Student: The target is a DUF4300 family protein from Agathobacter, possibly just one domain of it: IRRKRALRMINILKKTFSDNWKKYGFQIDSNCISLISIAIYDPDSDAMFVGHTGVLIKYSDYYLFVEKIAFEQPYQATKVNNMDELLSILSLRPEYFGEEKEAGPFVYNNGDYVGTLELQG

The starting binder is an antibody Fv: VH: EVQLVESGGGLVRPGRSLRLSCTVSGFTFSRYMMSWVRQAPGKGLEWISFIRRKFYGYTKEYAASVKGRFTISRDDSKNIAYLQMNSLKTEDTAVYYCTRVLRLSFNGSIRYRLNVWGQGTTVTVSS VL: DIQMTQSPSSLSASVGDRVTITCRTSQDISSNLAWYQQKPGKAPKLLIFDASILKTGVPSRFSGSGSGTVFTLTISSLQPEDFAAYYCQQNNKVPWTFGQGTRLEIK

Predicted structure:
Amino acid sequence: IRRKRALRMINILKKTFSDNWKKYGFQIDSNCISLISIAIYDPDSDAMFVGHTGVLIKYSDYYLFVEKIAFEQPYQATKVNNMDELLSILSLRPEYFGEEKEAGPFVYNNGDYVGTLELQG
Amino acid sequence: EVQLVESGGGLVRPGRSLRLSCTVSGFTFSRYMMSWVRQAPGKGLEWISFIRRKFYGYTKEYAASVKGRFTISRDDSKNIAYLQMNSLKTEDTAVYYCTRVLRLSFNGSIRYRLNVWGQGTTVTVSS
Amino acid sequence: DIQMTQSPSSLSASVGDRVTITCRTSQDISSNLAWYQQKPGKAPKLLIFDASILKTGVPSRFSGSGSGTVFTLTISSLQPEDFAAYYCQQNNKVPWTFGQGTRLEIK
Repeated sequence: IRRKRALRMINILKKTFSDNWKKYGFQIDSNCISLISIAIYDPDSDAMFVGHTGVLIKYSDYYLFVEKIAFEQPYQATKVNNMDELLSILSLRPEYFGEEKEAGPFVYNNGDYVGTLELQG
Repeated sequence: EVQLVESGGGLVRPGRSLRLSCTVSGFTFSRYMMSWVRQAPGKGLEWISFIRRKFYGYTKEYAASVKGRFTISRDDSKNIAYLQMNSLKTEDTAVYYCTRVLRLSFNGSIRYRLNVWGQGTTVTVSS
Repeated sequence: DIQMTQSPSSLSASVGDRVTITCRTSQDISSNLAWYQQKPGKAPKLLIFDASILKTGVPSRFSGSGSGTVFTLTISSLQPEDFAAYYCQQNNKVPWTFGQGTRLEIK
């Protein structure tokens, strides 16, 4: 369970997380599991929205980031050593960025702001 | 201000070729996907093609009505998108619009919209 | 290909009227639908994207709703500048397709 990288593991974790969120008022053990959210500015509506989410699983010396990058793609797990590596990977994805002059996108770990992405490229 | 200006339209005979250009300004062209949409006289809108940005390898898609005859391309250094139209037919007669496409992630889904349009250039194919 | 059918194809209405235009799709497109307005001799402009989200600068009398296969555009109190053609467009699957259009005319 702790080292699952398979598509099956991702589906189980997402379903479990959603079920617990609904059922128990969002009391997930935050020592090992958290929700990463990316708030994206949409210039056509002048509004912020959550454009992407993923589950961050903490191990003793690294993290596993479990996500579905796009609807048509499978779930995947990415090993990162720290939050800065996660932010760097996310910064490579242009679909999180509106026009170049816009604020954000902003990354949250559960409810805690952890950084602003800058488009690499 | 954001602008898209189409050029290169005109009157041509069937079977000939024509190249349309779309010159852009007011935004970082290389960060956007671009598309062409046409409208025959008195008719509705028809999507023709789009080209993805460099990050996605400039991959392209075409409507079946033009696939194999039309080629979309772009030159990011010149801020120009192109539509090369070969083997033109009378049914290709239309106003051709260049459009900017915004591609954003929304909760694991990719969302698109044609949020800026040029004023169009007219192509007439007749003998 | 995903077929898009608008109804009505044309509509006559008076200033102040409430107008509803329907777009029906041949396949489930989730919320991947946009509405465009085109005035005579002009390029189309984006009104609504993602089925229900109003583009900045578009008057609040415009609204969109629906998901799946049935979508509506509503103008709550028609103004003189709203007489135009309206097009729905799906961007769920290539090839992107437009509805045939709805012409809204002064009665």

How does it sit on the target?

Tutor: All structures and binding effects here are computed, not measured. Numbering is sequential along each chain; H: and L: mark the heavy and light chains, and unprefixed residues belong to the target. CDR-H3 lies against Phe49 and Glu95 and makes backbone hydrogen bonds with Gly51 and Phe71. H:Arg113, H:Asn115 and the light chain gather around Asp44, while CDR-H2 rests on Pro94 and CDR-H1 reaches Glu99.

Student: The first candidate is L:Lys55→Arg, at a CDR-L2 lysine that forms a salt bridge with Asp44. What happens?

Tutor: Predicted binding is essentially unchanged, so the starting design remains the current lead. Arginine keeps the bridge and packs against Asp44, suggesting that either positive side chain serves.

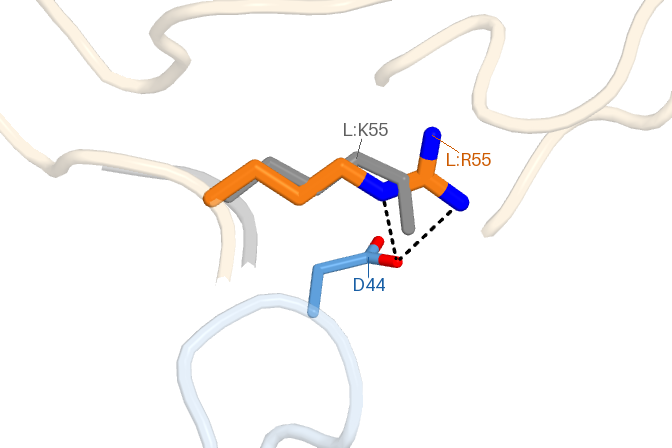
L:Lys55→Arg beside Asp44, with the old side chain gray, the new one orange and the target blue. These views use one predicted model apiece and draw its polar contacts as dashes; the text goes by what most predictions agree on, which may be fewer bonds.

Student: What about H:Phe55→Tyr, where the CDR-H2 ring rests on Pro94?

Tutor: It is predicted to be neutral and is not kept. Tyrosine preserves the ring contact and adds a hydrogen bond to the Leu92 backbone, which may merely replace one with water.

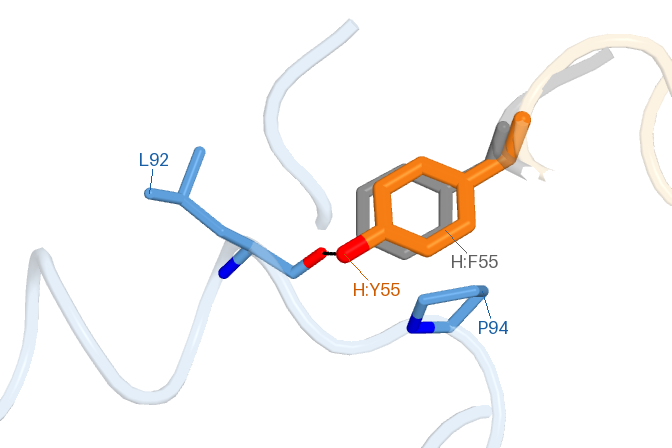
H:Phe55→Tyr with Leu92 and Pro94.

Student: Next come H:Tyr32→Thr, H:Gly108→Ser and L:Phe49→Glu together. The tyrosine packs against Glu99, the glycine backbone bonds with Gly51 and Phe71, and the framework phenylalanine covers Asp42, Asp44 and Ser45.

Tutor: Predicted binding is greatly reduced, and the candidate is dropped. No reliable pose emerges, so new contacts cannot be read. Placing glutamate beside aspartates could cause repulsion, and aromatic packing is probably lost, but no mutation can be singled out.

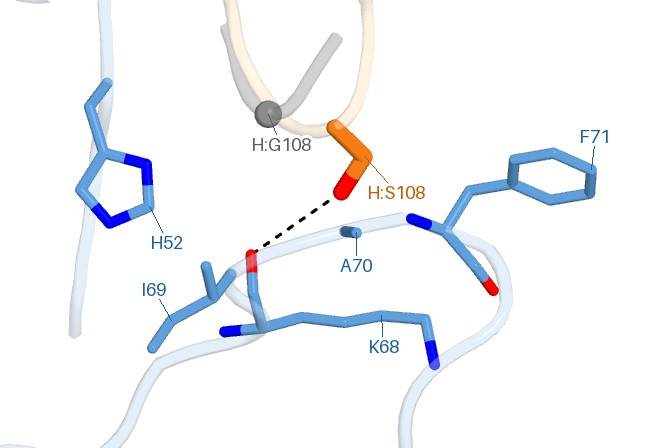
H:Gly108→Ser with His52, Lys68, Ile69, Ala70 and Phe71.

Student: And H:Asn107→Ser, where the CDR-H3 backbone pairs with Gly51?

Tutor: That is predicted to be neutral, and the current lead stays. Serine makes the same backbone bond, which evidently does not need the asparagine side chain.

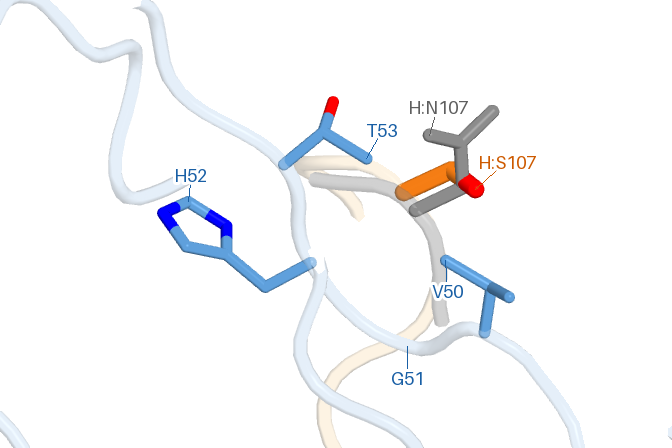
H:Asn107→Ser near Val50, Gly51, His52 and Thr53.

Student: Suppose H:Phe55→Tyr and H:Gly108→Ser join H:Leu104→Phe. That CDR-H3 leucine lies against Asp42 and Phe49.

Tutor: Predicted binding is about the same, so none is kept. H:Tyr55 again reaches Leu92, and H:Ser108 retains the backbone bonds while adding one to His52. H:Phe104 packs on Ile40, Tyr41 and Asp42 but leaves Phe49, and H:Leu102 loses Pro43, so gains and losses may cancel. Since serine is tolerated here, the earlier large loss more likely involves H:Tyr32 or L:Phe49.

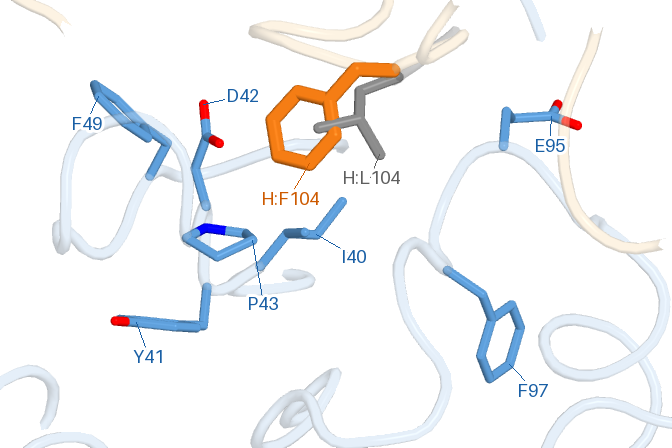
H:Leu104→Phe among Ile40, Tyr41, Asp42, Pro43, Phe49, Glu95 and Phe97.

Student: How about H:Phe55→Tyr with H:Asn107→Gln and H:Gly108→Ile? The old residues supply the Pro94 packing and backbone bonds to Gly51 and Phe71.

Tutor: This combination is predicted to strengthen binding and becomes the current lead. H:Tyr55 behaves as before, and H:Gln107 keeps the Gly51 bond. H:Ile108 gives up its own Gly51 bond but keeps the one to Phe71 and packs against Ala70 and Phe71, covering nonpolar surface that glycine cannot. Because the tyrosine alone is neutral, the CDR-H3 pair is the likelier source, though their shares are unknown.

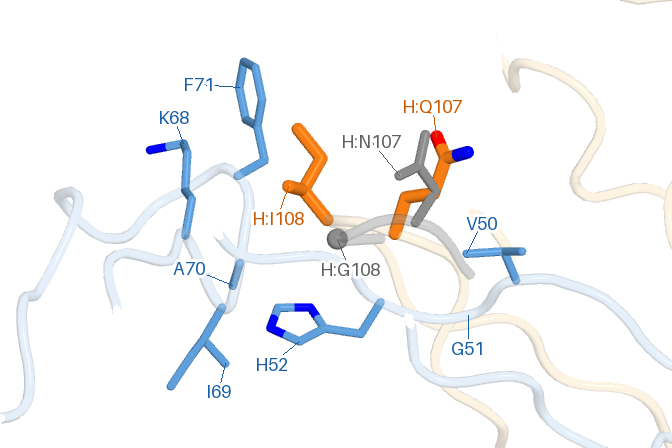
H:Gly108→Ile and H:Asn107→Gln with Val50, Gly51, His52 and the stretch from Lys68 to Phe71.

Student: What does H:Phe106→Leu do, replacing a CDR-H3 ring that leans on Phe49?

Tutor: Predicted binding is roughly unchanged, and phenylalanine stays. Leucine instead meets Ile69, Ala70 and Glu95 and bonds to the Phe71 backbone, while H:Gln107 loses its Gly51 bond. The loop seems to rearrange, trading contacts without profit.

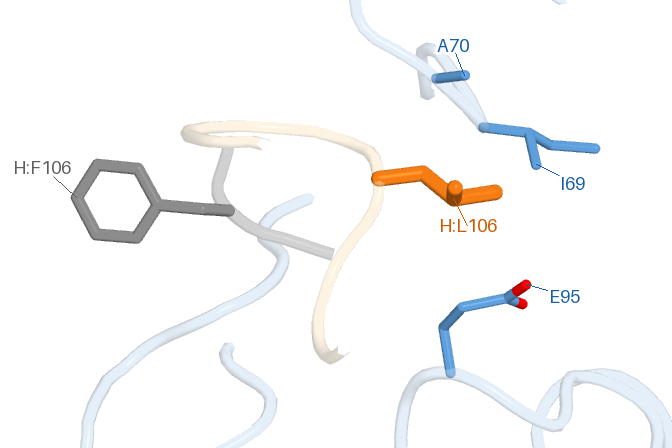
H:Phe106→Leu near Ile69, Ala70 and Glu95, with the old binder laid onto the new pose.

Student: Then H:Ser105→Pro. This serine hydrogen-bonds to the backbones of Gly51 and Glu95 and packs against Glu95 and Tyr96.

Tutor: The mutation is predicted to be beneficial and joins the current lead. Proline loses those hydrogen bonds but keeps the packing and reaches Ile40. Its ring may suit this partly nonpolar spot and stiffen the loop. Elsewhere, H:Thr28 and H:Arg31 gain hydrogen bonds to Glu99 and Gly98, while some packing on Pro94 and Leu119 goes, so the effect may not be purely local.

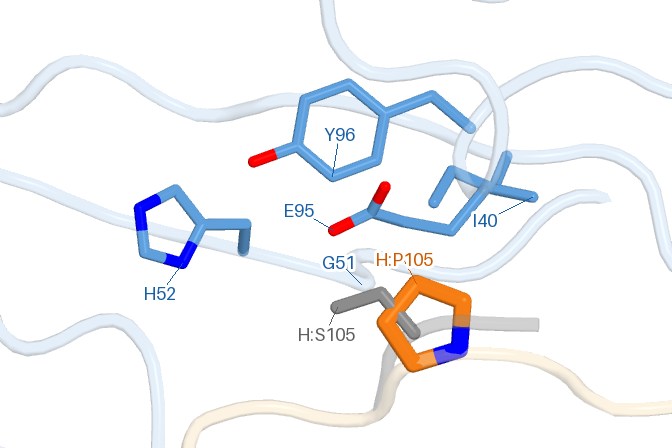
H:Ser105→Pro with Ile40, Gly51, His52, Glu95 and Tyr96.

Student: Now take H:Tyr32→Lys, H:Ile108→Gln and L:Lys55→Asn. The tyrosine packs and hydrogen-bonds with Glu99, the isoleucine covers Lys68, Ala70 and Phe71, and the lysine pairs with Asp44.

Tutor: They are predicted to weaken binding severely and are discarded. There is no trustworthy pose to inspect. Losing an aromatic ring, a hydrophobic side chain and a positive charge could each matter. Both large losses so far replace H:Tyr32, which is suggestive without isolating it.

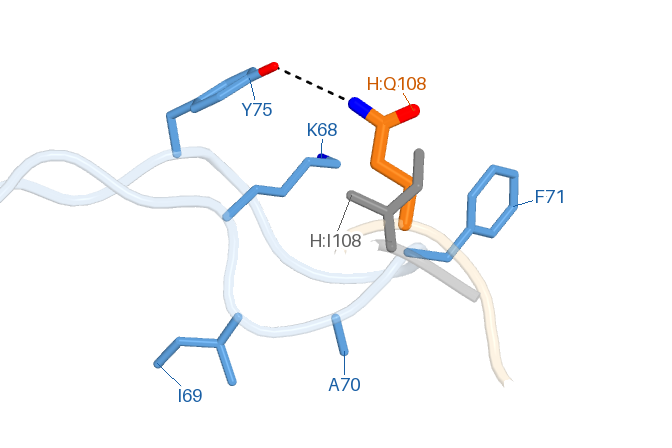
H:Ile108→Gln near Lys68, Ile69, Ala70, Phe71 and Tyr75.

Student: What of H:Ser109→Tyr, at a CDR-H3 position with no lasting target contact?

Tutor: Predicted binding is improved, and tyrosine enters the current lead. It packs against Phe71, probably because its ring reaches aromatic surface that serine is too short to cover.

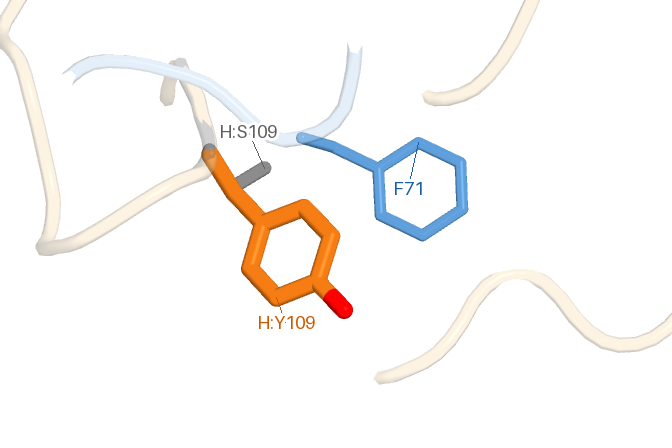
H:Ser109→Tyr beside Phe71.

Student: Consider H:Arg53→Ser, H:Pro105→Gly and H:Gln107→Ser. The CDR-H2 arginine only grazes Pro94, and the proline sits against Ile40, Glu95 and Tyr96. The glutamine by now packs on His52 and hydrogen-bonds with Val50, Gly51 and Thr53.

Tutor: The set is predicted to be deleterious, so the current lead stands. H:Ser53 makes no stable contact, H:Gly105 has only a backbone bond to Glu95, and H:Ser107 bonds to the Lys68 backbone instead of its former partners. H:Ile108 also loses Lys68 and Ala70. Smaller side chains and a looser loop plausibly fit less well, though the causes are entangled.

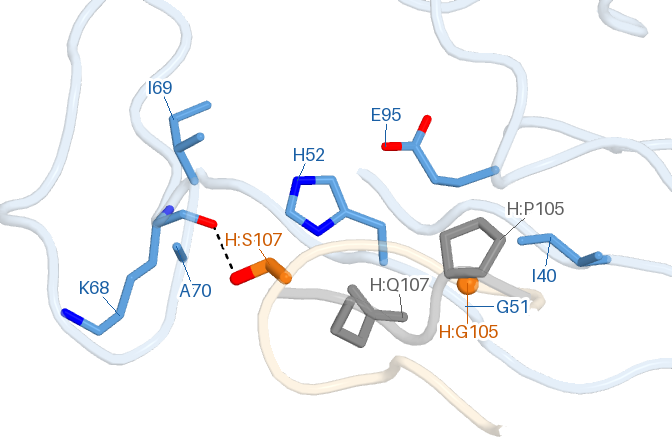
H:Gln107→Ser and H:Pro105→Gly with Ile40, Gly51, His52, Lys68, Ile69, Ala70 and Glu95, the old binder laid onto the new pose.

Student: And H:Phe27→Leu, H:Gln107→Asn and H:Tyr109→Trp? The CDR-H1 phenylalanine just brushes Glu99, the glutamine engages Val50 through Thr53, and the tyrosine lies on Phe71.

Tutor: Predicted binding is reduced, and these are not kept either. Leucine still brushes Glu99 and tryptophan still meets Phe71, but asparagine retains only the Gly51 backbone bond. Its shorter reach is the most visible explanation, although the other mutations may contribute.

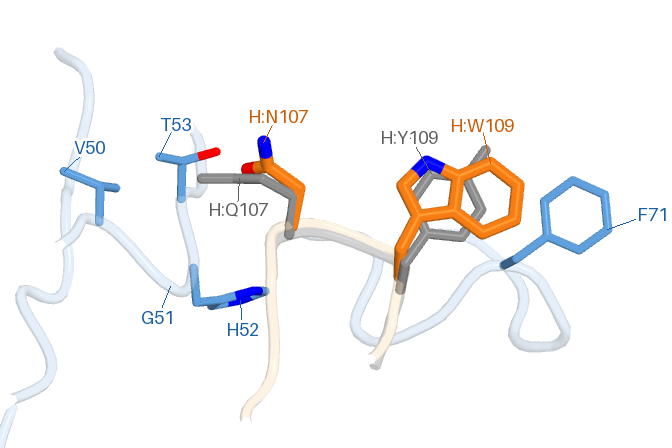
H:Gln107→Asn and H:Tyr109→Trp with Val50, Gly51, His52, Thr53 and Phe71.

Student: What about L:Leu54→Ser, at a CDR-L2 residue in only faint contact with Asp44 and Ser45?

Tutor: It is predicted to be neutral, and leucine stays. Serine is just as marginal, so this side chain probably contributes little.

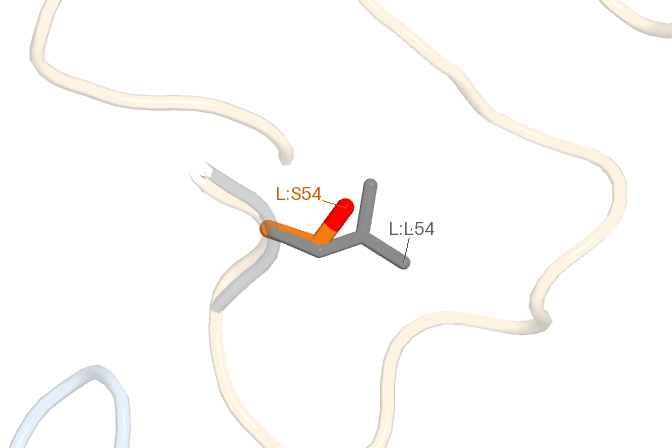
L:Leu54→Ser, with the old binder laid onto the new pose and no target residue close enough to draw.

Student: Then there is H:Arg53→Asn with H:Leu104→Ile and L:Leu54→Phe. The arginine skims Pro94, the heavy-chain leucine packs on Asp42 and Phe49, and the light-chain leucine skims Asp44 and Ser45.

Tutor: Together they are predicted to weaken binding and are set aside. H:Asn53 has no lasting contact, H:Ile104 keeps the packing and adds Ile40, and L:Phe54 stays peripheral. These contacts do not explain the loss. Both candidates that replace H:Arg53 fare worse, but neither tests it alone.

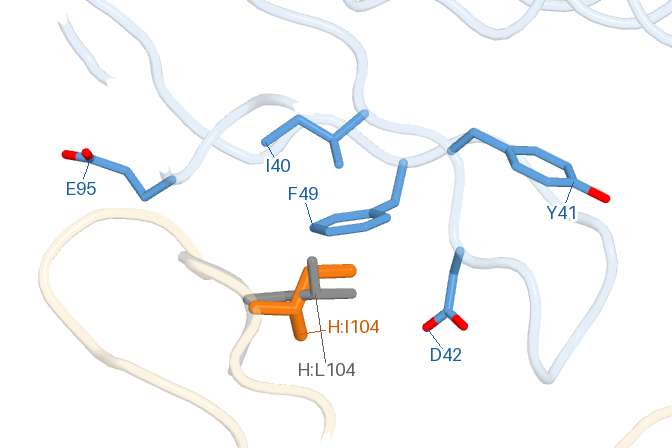
H:Leu104→Ile with Ile40, Tyr41, Asp42, Phe49 and Glu95.

Student: Which design comes out best overall?

Tutor: The one carrying H:Phe55→Tyr, H:Ser105→Pro, H:Asn107→Gln, H:Gly108→Ile and H:Ser109→Tyr. Its predicted binding is greatly improved over the start, and its interface is modelled with confidence.

Its sequence is: VH: EVQLVESGGGLVRPGRSLRLSCTVSGFTFSRYMMSWVRQAPGKGLEWISFIRRKYYGYTKEYAASVKGRFTISRDDSKNIAYLQMNSLKTEDTAVYYCTRVLRLPFQIYIRYRLNVWGQGTTVTVSS VL: DIQMTQSPSSLSASVGDRVTITCRTSQDISSNLAWYQQKPGKAPKLLIFDASILKTGVPSRFSGSGSGTVFTLTISSLQPEDFAAYYCQQNNKVPWTFGQGTRLEIK

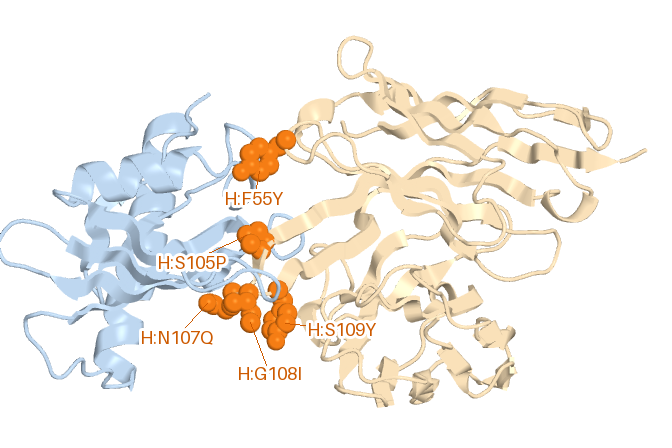
The final complex, with the target pale blue, the binder pale orange and side chains that differ from the start as orange spheres.

Student: So what does this target want from a binder?

Tutor: The predictions favor a CDR-H3 that combines backbone pairing with nonpolar packing. The clearest gains are H:Pro105 against Ile40, Glu95 and Tyr96, and the H:Tyr109 ring against Phe71. With less certain individual credit, they favor the long polar H:Gln107 along Val50 to Thr53 and the hydrophobic H:Ile108 over Ala70 and Phe71, while H:Leu104 and H:Phe106 cover Phe49.

Around that loop, the favored design holds positive H:Arg113 and L:Lys55 near the acidic Asp42 and Asp44 patch, with aromatic L:Phe49 over it, H:Tyr32 at Glu99 and an aromatic H:Tyr55 on Pro94. Extra hydrogen bonds alone do not guarantee a predicted gain. On the evidence of combined mutations, the predictions argue against adding negative charge beside the aspartates, removing the H:Tyr32 ring, replacing H:Arg53, or shrinking H:Pro105 and H:Gln107 once the loop is packed.